Engineer: The target is a type II toxin-antitoxin system death-on-curing family toxin from Gammaproteobacteria, possibly one domain of it: MNYVLLSVDHVIAVHDYILDTHELQGFAGGKSLDGALGRVENRLNYGLIQDVYSLAASYAAAISQARCFNDGNKRTAFQVMDLLLELNNASMDWEIESVGQKIIMLAQTKIDEEEFANWLRKEATKRSS

The starting binder is a nanobody, numbered sequentially like the target: QVQLVESGGGLVQPGGSLRLSCAASGFTNRPYALGWFRQDPGKEREFVAALNWKGDNTAYADSVKGRFTISRDNAKNTLYLQMNNPKPEDTAVYYCARIPGPILNPADYLKIYWGQGTQVTVSS

Computed backbone of the complex, before any changes:
Amino acid sequence: MNYVLLSVDHVIAVHDYILDTHELQGFAGGKSLDGALGRVENRLNYGLIQDVYSLAASYAAAISQARCFNDGNKRTAFQVMDLLLELNNASMDWEIESVGQKIIMLAQTKIDEEEFANWLRKEATKRSS
Amino acid sequence: QVQLVESGGGLVQPGGSLRLSCAASGFTNRPYALGWFRQDPGKEREFVAALNWKGDNTAYADSVKGRFTISRDNAKNTLYLQMNNPKPEDTAVYYCARIPGPILNPADYLKIYWGQGTQVTVSS
Repeated sequence: MNYVLLSVDHVIAVHDYILDTHELQGFAGGKSLDGALGRVENRLNYGLIQDVYSLAASYAAAISQARCFNDGNKRTAFQVMDLLLELNNASMDWEIESVGQKIIMLAQTKIDEEEFANWLRKEATKRSS
Repeated sequence: QVQLVESGGGLVQPGGSLRLSCAASGFTNRPYALGWFRQDPGKEREFVAALNWKGDNTAYADSVKGRFTISRDNAKNTLYLQMNNPKPEDTAVYYCARIPGPILNPADYLKIYWGQGTQVTVSS
């Protein structure tokens, strides 16, 4: 399991890049991006991440659910997940509305990480339209 | 598929100017950075400049600050390096680079897609 991982600084860089000029940068009070990404690393270290899709799902859940940023948590979760997949040779051609809906469901905990990872695996087996 | 094709290299006199171009096809909605590196024979590639996909944030090597300018033209999908006041030390093969993610500090680059390179020679 030698994955290219994204650090806190990489996630912040993605977040700052996607914000509009009117949106608030920075962290929400009492929230820790270090802690959220630490959970991903712990799951990886304990053998709970089966493949790149489980890893990507874990990053997306960590960022979208922890709500570490003032604005753009769901968009950051999507873009970090997409970047992670590209860096690990699993780049995806997304149906934008579909992935947006799934990220919202994940952020709201209507689906869990494993359900989201299974959806990613199904998307990965589809041909590009 | 992102493809990177450099052009505009050649011979330039010290104190003159030269503009390098990089045609970058296969743009997506993915955050990324674009940059220039250069390489002398027998040496490692050296960072020159980078900008994020939005074009609103840039980074330069100290050796070129104030002399070189990185920019892009979204309508032409083209990255530029404007080389003003070039010096003999700037002689190198210049490579266009795409960096996944909007990461500008070369110490943090995780992956780089390279062009084929274009020669710049600064003669005295």

Analyst: Every structure and binding change discussed here is a computed prediction, not an experimental observation.

Engineer: The first mutant changes the binder's Pro31 to Ile in CDR1 and Ile103 to Phe in CDR3. Pro31 rests against the target's Tyr17 and Gln79, and Ile103 against its His10. How would you describe the impact on binding?

Analyst: Positive, according to the prediction. Ile31 keeps both partners, while Phe103 extends from His10 to the target's Ala13 and Leu83, although the binder's Lys54 loses a hydrogen bond to the backbone of target Leu19. The larger ring plausibly covers more nonpolar surface, but either substitution could be responsible. This mutant becomes the template, the design that new substitutions build on and are compared with.

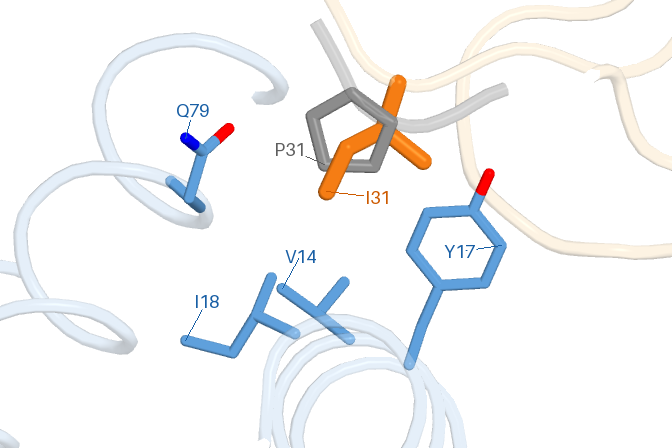
Pro31 to Ile near the target's Val14, Tyr17, Ile18 and Gln79, with the old side chain gray, the new one orange and target residues blue. Dashes in these pictures mark polar contacts in a single prediction; only those that persist from model to model count as bonds in the text.

Engineer: The binder's Ile31 lies against target Tyr17 and Gln79, and its Gly101 in CDR3 grazes target Leu83. How do Ile31 to Thr and Gly101 to Leu look together?

Analyst: Very poor; predicted binding deteriorates sharply, and no reliable complex emerges. Threonine offers less nonpolar surface, and leucine may crowd a spot where glycine fits, but their effects can't be separated.

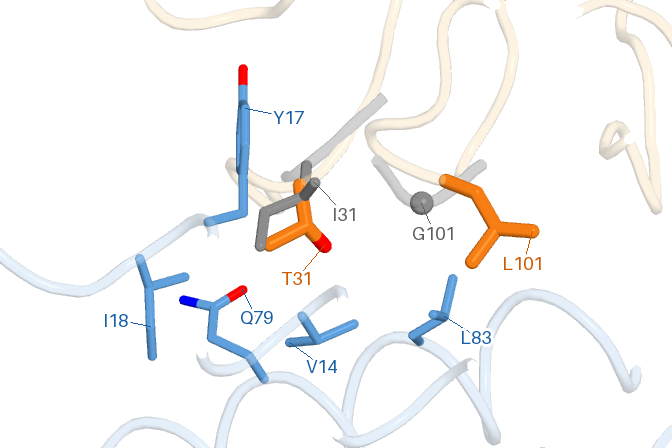
Ile31 to Thr and Gly101 to Leu, with the target's Val14, Tyr17, Ile18, Gln79 and Leu83.

Engineer: The binder's Phe103 covers target His10, Ala13 and Leu83, and its Tyr113 in CDR3 hydrogen-bonds to target Glu86. What would you expect Phe103 to Glu with Tyr113 to Trp to do to binding, if anything?

Analyst: Probably weaken it. Glu103 only brushes Ala13, and Trp113 makes faint contact with the target's Glu86 and Asn89. The binder gains hydrogen bonds from Arg30 to target Ser91 and from Lys111 to the backbone of target Leu87, but these apparently don't make up for the lost ring and hydroxyl.

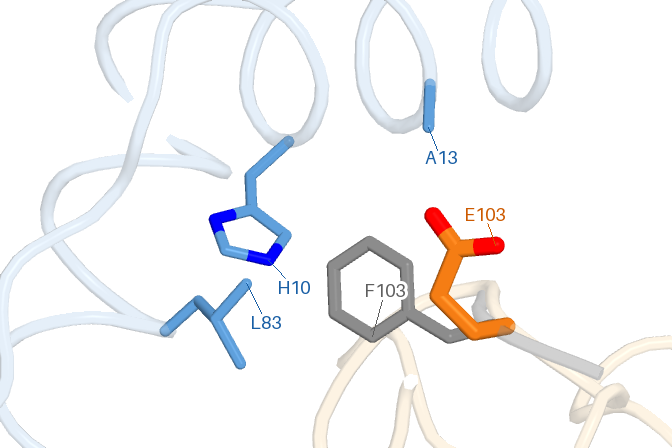
Phe103 to Glu beside the target's His10, Ala13 and Leu83.

Engineer: The binder's Asn29 in CDR1 has no lasting contact, while its Lys54 in CDR2 leans on target Tyr17 and hydrogen-bonds to that residue's backbone. What is the net effect of Asn29 to Ser and Lys54 to Arg?

Analyst: Essentially no net effect on predicted binding, so the template stays. Ser29 is just as uninvolved. Arg54 preserves both interactions and adds a hydrogen bond to Tyr17 from its own backbone. One long, positive side chain seems able to replace the other.

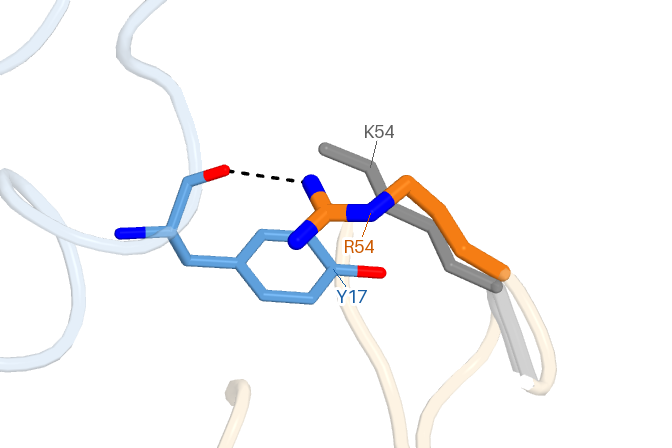
Lys54 to Arg next to the target's Tyr17.

Engineer: The binder's Asn52 in CDR2 also sits against target Tyr17. Is Asn52 to Phe an upgrade over the template?

Analyst: No, it's predicted to be a major downgrade, with no dependable binding position. Two aromatic rings can stack favorably, but only given room, and this site probably can't accommodate the extra bulk.

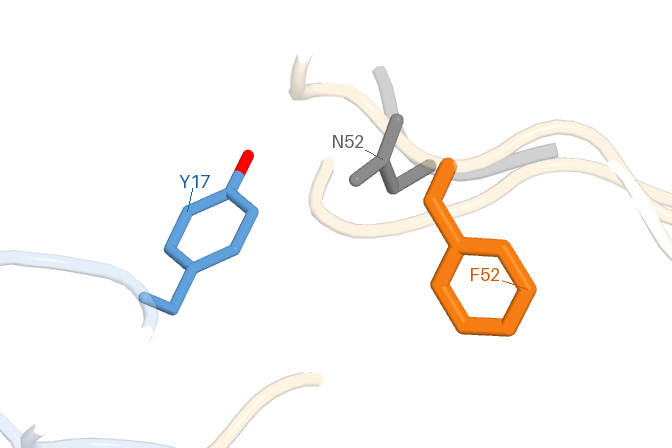
Asn52 to Phe, overlaid on the template's pose, with the target's Tyr17.

Engineer: The binder's Arg30 in CDR1 forms a salt bridge with target Asp82 and a hydrogen bond to the backbone of target Met92. Its Pro102 in CDR3 nestles against target Ala13, Val14 and Tyr17. With Arg30 to Pro and Pro102 to Tyr, is binding going to be worse?

Analyst: Yes, far worse in the model. Pro30 can make neither bond and merely skims target Gln79, though the binder's Asn29 now touches and hydrogen-bonds to Asp82. Tyr102 keeps Ala13 and Tyr17 but loses Val14. The binder's Phe103 also leaves target Ala13 and Leu83, and its Leu110 leaves target His10, suggesting that CDR3 is unseated.

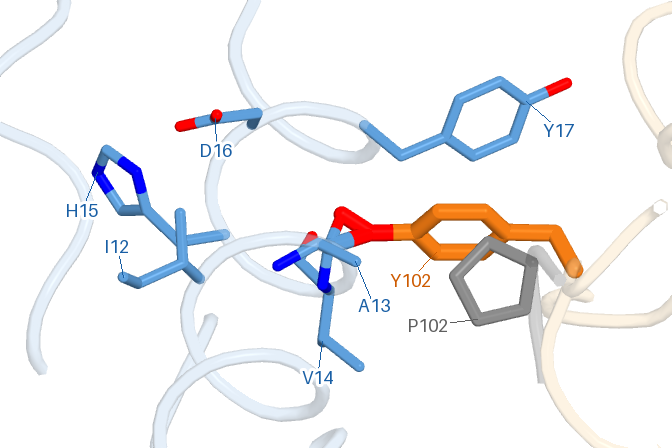
Pro102 to Tyr along the target's stretch from Ile12 to Tyr17.

Engineer: Back to the binder's Phe103, on target His10, Ala13 and Leu83. How would you describe the impact of Phe103 to Ser alone?

Analyst: Strongly negative, most likely. Ser103 holds no persistent contact, and the bond between binder Tyr113 and target Glu86 disappears. A small polar side chain presumably leaves the patch bare, and this single substitution shows how much the modelled interface depends on the position.

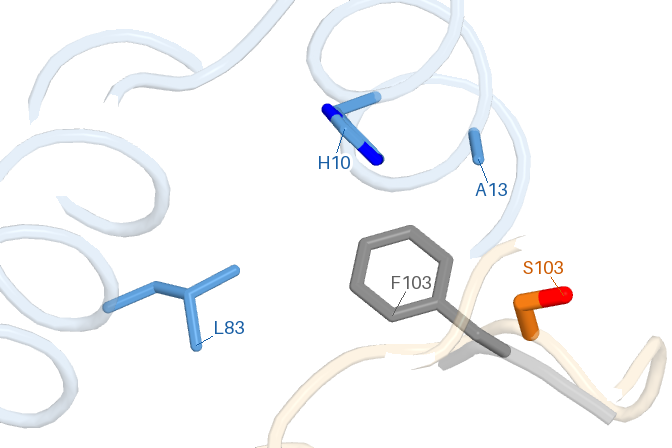
Phe103 to Ser with the target's His10, Ala13 and Leu83.

Engineer: Suppose Phe103 to Ser comes with Arg30 to Ser, replacing the binder residue that bonds to target Asp82 and Met92. How does that look against the template?

Analyst: Poor; predicted binding deteriorates, though less than with Ser103 alone. Ser103 again finds no stable partner, while Ser30 hydrogen-bonds to the target's Asp82 and Glu86. That may soften the loss, and it suggests arginine isn't the only way to engage these acidic residues.

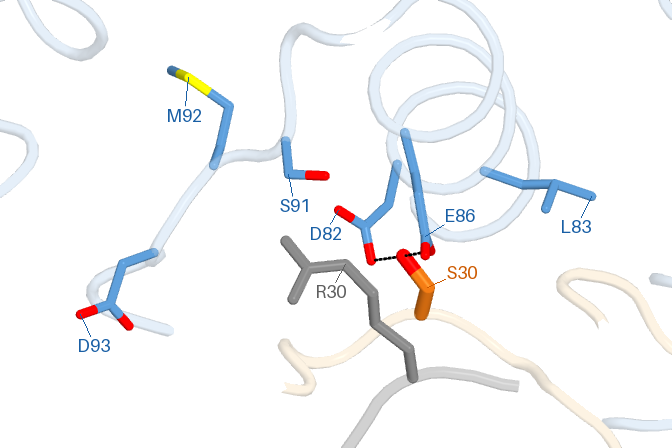
Arg30 to Ser near the target's Asp82, Glu86, Ser91 and Met92.

Engineer: In CDR3, the binder's Leu110 fits against target Val4, His10 and Leu87, and its Tyr113 bonds to target Glu86. What would you expect from Leu110 to Ser with Tyr113 to Phe?

Analyst: Probably much weaker binding, and the model settles on no convincing arrangement. Serine removes most of a hydrophobic side chain, and phenylalanine lacks the hydroxyl for Glu86. Either could contribute.

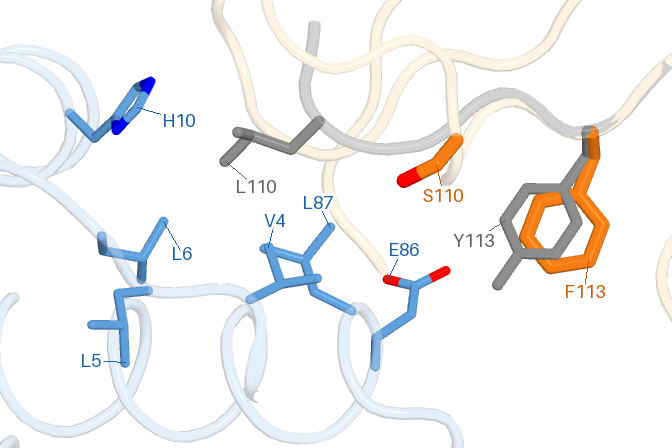
Leu110 to Ser and Tyr113 to Phe, overlaid on the template's pose, with the target's Val4, His10, Glu86 and Leu87.

Engineer: The binder's Ile31 contacts target Tyr17 and Gln79, and its Arg98 in CDR3 makes a salt bridge with target Glu86. What is the net effect of Ile31 to Lys and Arg98 to Tyr?

Analyst: A large predicted loss in binding, with the binder's placement left uncertain. The pair puts a charge into a packing site and takes one away from an ion pair. Both are plausible costs.

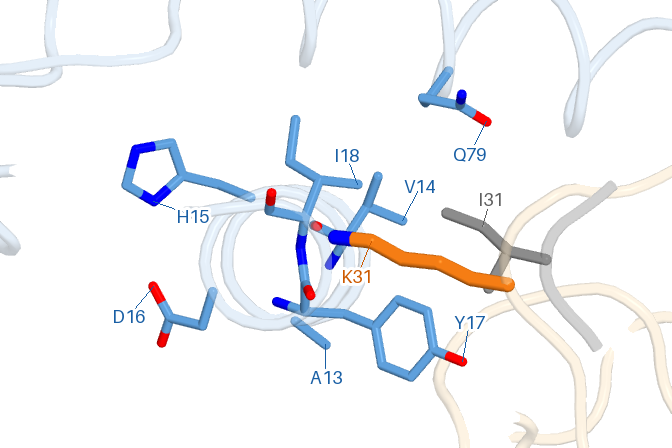
Ile31 to Lys, overlaid on the template's pose, near the target's Val14, Tyr17, Ile18 and Gln79.

Engineer: The binder's Trp53 in CDR2 has only glancing contact with target Tyr17 in the template. Is Trp53 to Arg an upgrade?

Analyst: Yes, it's a predicted upgrade, and this mutant becomes the template. Arg53 touches Tyr17 just as lightly, so the contacts don't explain the gain. Arginine may simply suit the interface's edge better than a large, mostly nonpolar ring, but that is conjecture.

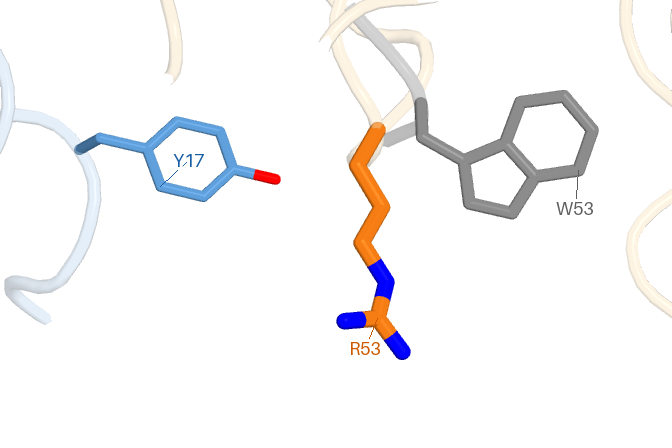
Trp53 to Arg beside the target's Tyr17.

Engineer: The binder's Pro100 in CDR3 presses on target Glu86 and Leu87, and its Tyr113 bonds to that glutamate. Is a mutant with Pro100 to Ser and Tyr113 to Trp going to bind worse?

Analyst: Yes, it's expected to bind much worse. Ser100 hydrogen-bonds to Glu86 but gives up Leu87, while Trp113 rests on Glu86 without bonding to it. Losing proline's packing and stiffness may matter, although tryptophan could share the blame.

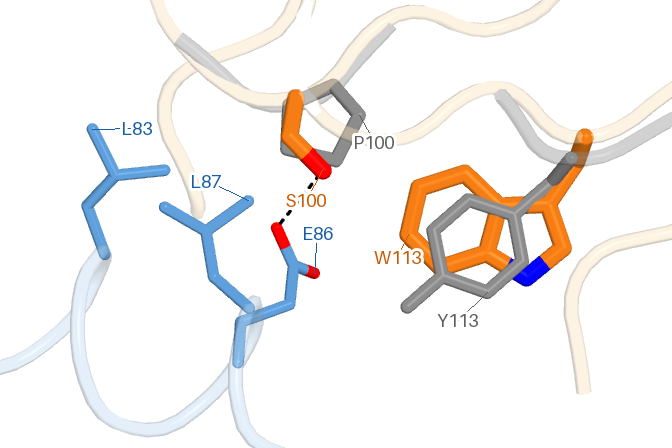
Pro100 to Ser and Tyr113 to Trp, with the target's Leu83, Glu86 and Leu87.

Engineer: The binder's Lys54 lies along target Tyr17 and hydrogen-bonds with it, while its Asp108 in CDR3 scarcely reaches target His10. How would you describe the impact of Lys54 to Met and Asp108 to Asn?

Analyst: Negligible, most likely, so the template is unchanged. Met54 retains only a light touch on Tyr17, but the backbone of Asn108 hydrogen-bonds to His10, and the binder's Arg30 now packs against target Asp82. The changes may offset each other, or each may matter little.

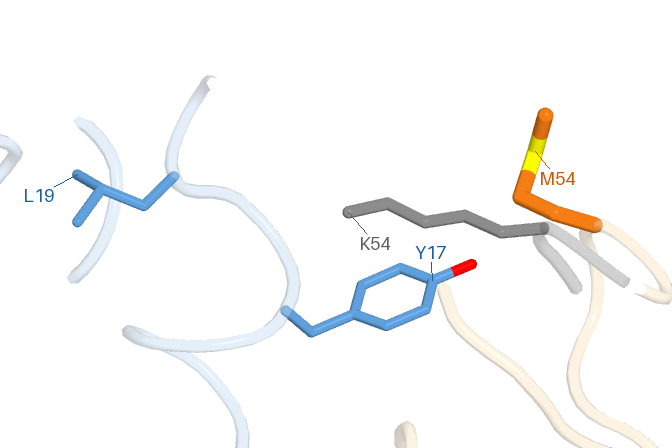
Lys54 to Met near the target's Tyr17 and Leu19.

Engineer: Staying with the binder's Asp108 and its faint contact with target His10, how does Asp108 to Pro look by itself?

Analyst: Very poor; modelled binding falls steeply. Pro108 keeps no regular contact, the binder's Leu110 loses His10, and its Lys111 stops packing against target Leu87. Proline restricts the backbone and has no amide hydrogen, so it probably reshapes this part of the loop.

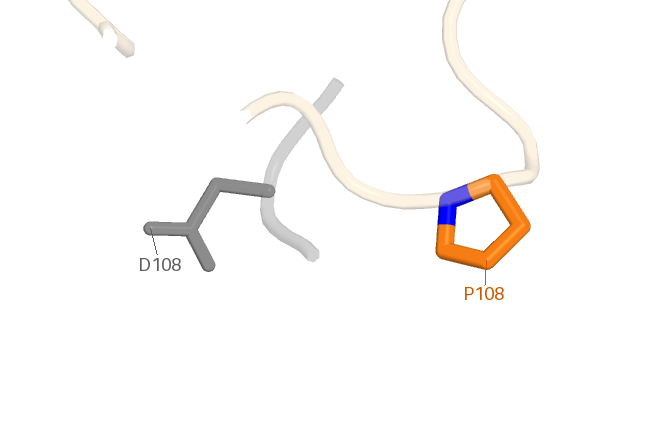
Asp108 to Pro, with the template overlaid on the mutant's pose and no target residue near enough to draw.

Engineer: The binder's Asn52 still rests on target Tyr17, and its Tyr113 bonds to target Glu86. What would you expect Asn52 to Phe with Tyr113 to Phe to do?

Analyst: Probably weaken binding greatly, with no trustworthy complex. Phe52 alone did the same to the previous template, so crowding there could suffice. We learn little about the missing hydroxyl at 113.

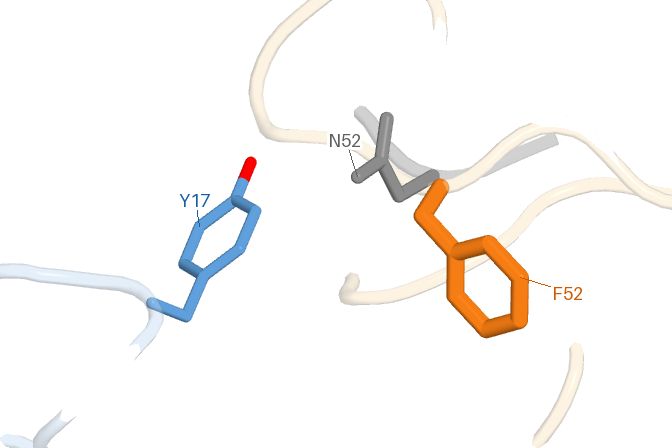
Asn52 to Phe, superimposed on the template's pose, beside the target's Tyr17.

Engineer: What is the net effect of changing only the binder's Pro102 to Lys, where it meets target Ala13, Val14 and Tyr17?

Analyst: A heavy net loss in predicted binding, and no well-defined position on the target. A compact, rigid ring seems to suit this largely nonpolar helix face better than a long, charged chain. That also fits the mutant carrying the bulkier Tyr102.

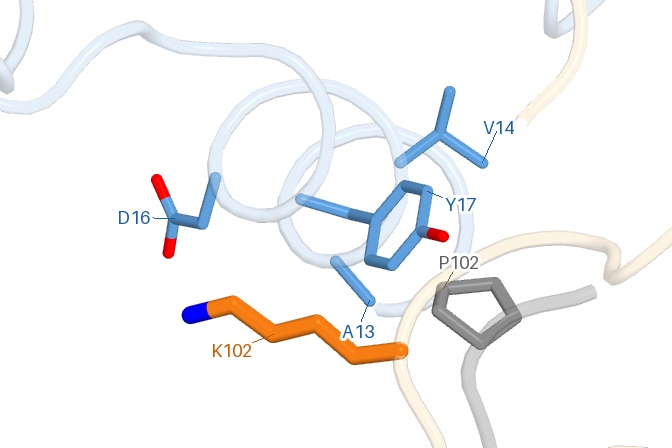
Pro102 to Lys with the target's Ala13, Val14, Asp16 and Tyr17.

Engineer: The binder's Asn57 in CDR2 has no consistent contact, and its Asp108 just grazes target His10. Is Asn57 to Lys with Asp108 to Leu an upgrade?

Analyst: Yes, the prediction makes it an upgrade, and both enter the template. Lys57 remains unengaged, while Leu108 packs against His10 and hydrogen-bonds to it through its backbone. The binder's Phe103 adds target Val14, though its Tyr113 loses the bond to target Glu86. Fuller nonpolar coverage around His10 is a plausible reason, but a contribution from Lys57 can't be excluded.

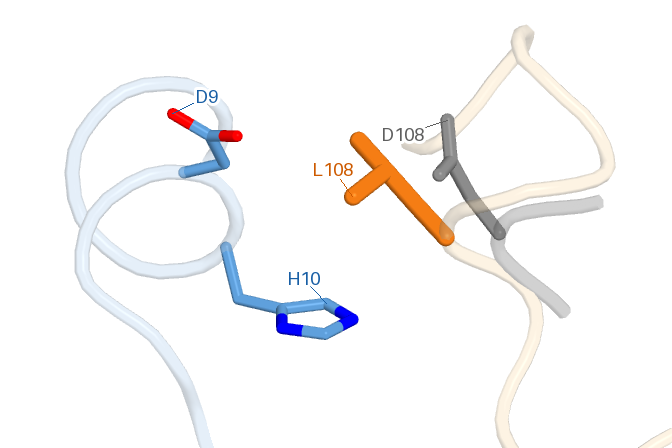
Asp108 to Leu near the target's Asp9 and His10.

Engineer: The binder's Lys54 packs and hydrogen-bonds at target Tyr17, and its Leu108 does both at target His10. Is a mutant with Lys54 to Tyr and Leu108 to Gln going to bind worse?

Analyst: Yes, far worse by prediction, with no credible docking arrangement. A rigid ring may fit badly at 54, where flexible chains seemed tolerated, and glutamine may cover His10 less well than leucine. The two effects remain entangled.

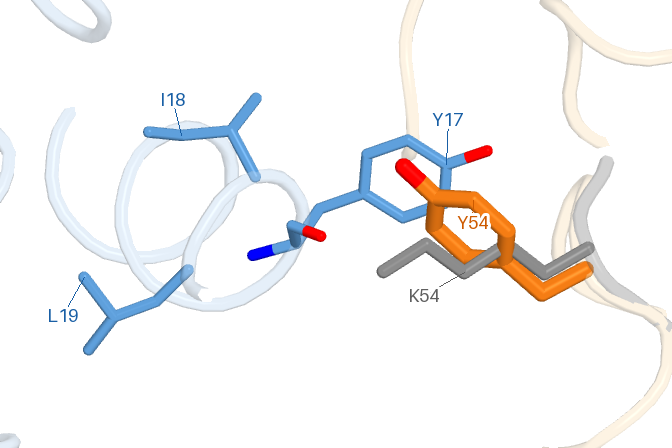
Lys54 to Tyr, overlaid on the template's pose, with the target's Tyr17, Ile18 and Leu19.

Engineer: Which design comes out best overall?

Analyst: The one carrying Pro31 to Ile, Trp53 to Arg, Asn57 to Lys, Ile103 to Phe and Asp108 to Leu. It is predicted to bind far better than the starting nanobody, with a confidently modelled interface. Its sequence is: QVQLVESGGGLVQPGGSLRLSCAASGFTNRIYALGWFRQDPGKEREFVAALNRKGDKTAYADSVKGRFTISRDNAKNTLYLQMNNPKPEDTAVYYCARIPGPFLNPALYLKIYWGQGTQVTVSS

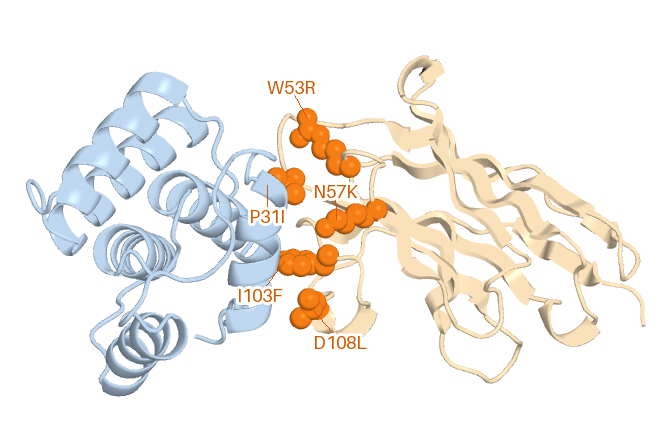
The whole final complex, with the target pale blue, the binder pale orange and side chains that differ from the start as orange spheres.

Engineer: So what does this target want from a binder?

Analyst: The predictions favor nonpolar CDR3 side chains across its helices. The binder's Phe103 covers target His10, Ala13, Val14 and Leu83, and compact Pro102 fits against Ala13, Val14 and Tyr17. Single substitutions support those two positions most directly. Paired substitutions suggest keeping the binder's Pro100 and Leu110 against target Leu87, Leu108 against His10, and Gly101 small.

Around target Tyr17, they favor the binder's Ile31, a modest side chain such as Asn52, and a flexible one such as Lys54. Arginine beats tryptophan at binder position 53, for unclear reasons. Target Asp82 appears to suit a hydrogen-bond donor such as the binder's Arg30, whereas the bond from binder Tyr113 to target Glu86 seems dispensable.

On the binder, the predictions argue against a bulky ring at 52, lysine at 102, polar or acidic residues at 103 and proline at 108. They also caution against trading nonpolar packing for new hydrogen bonds, which repeatedly fail to make up the difference.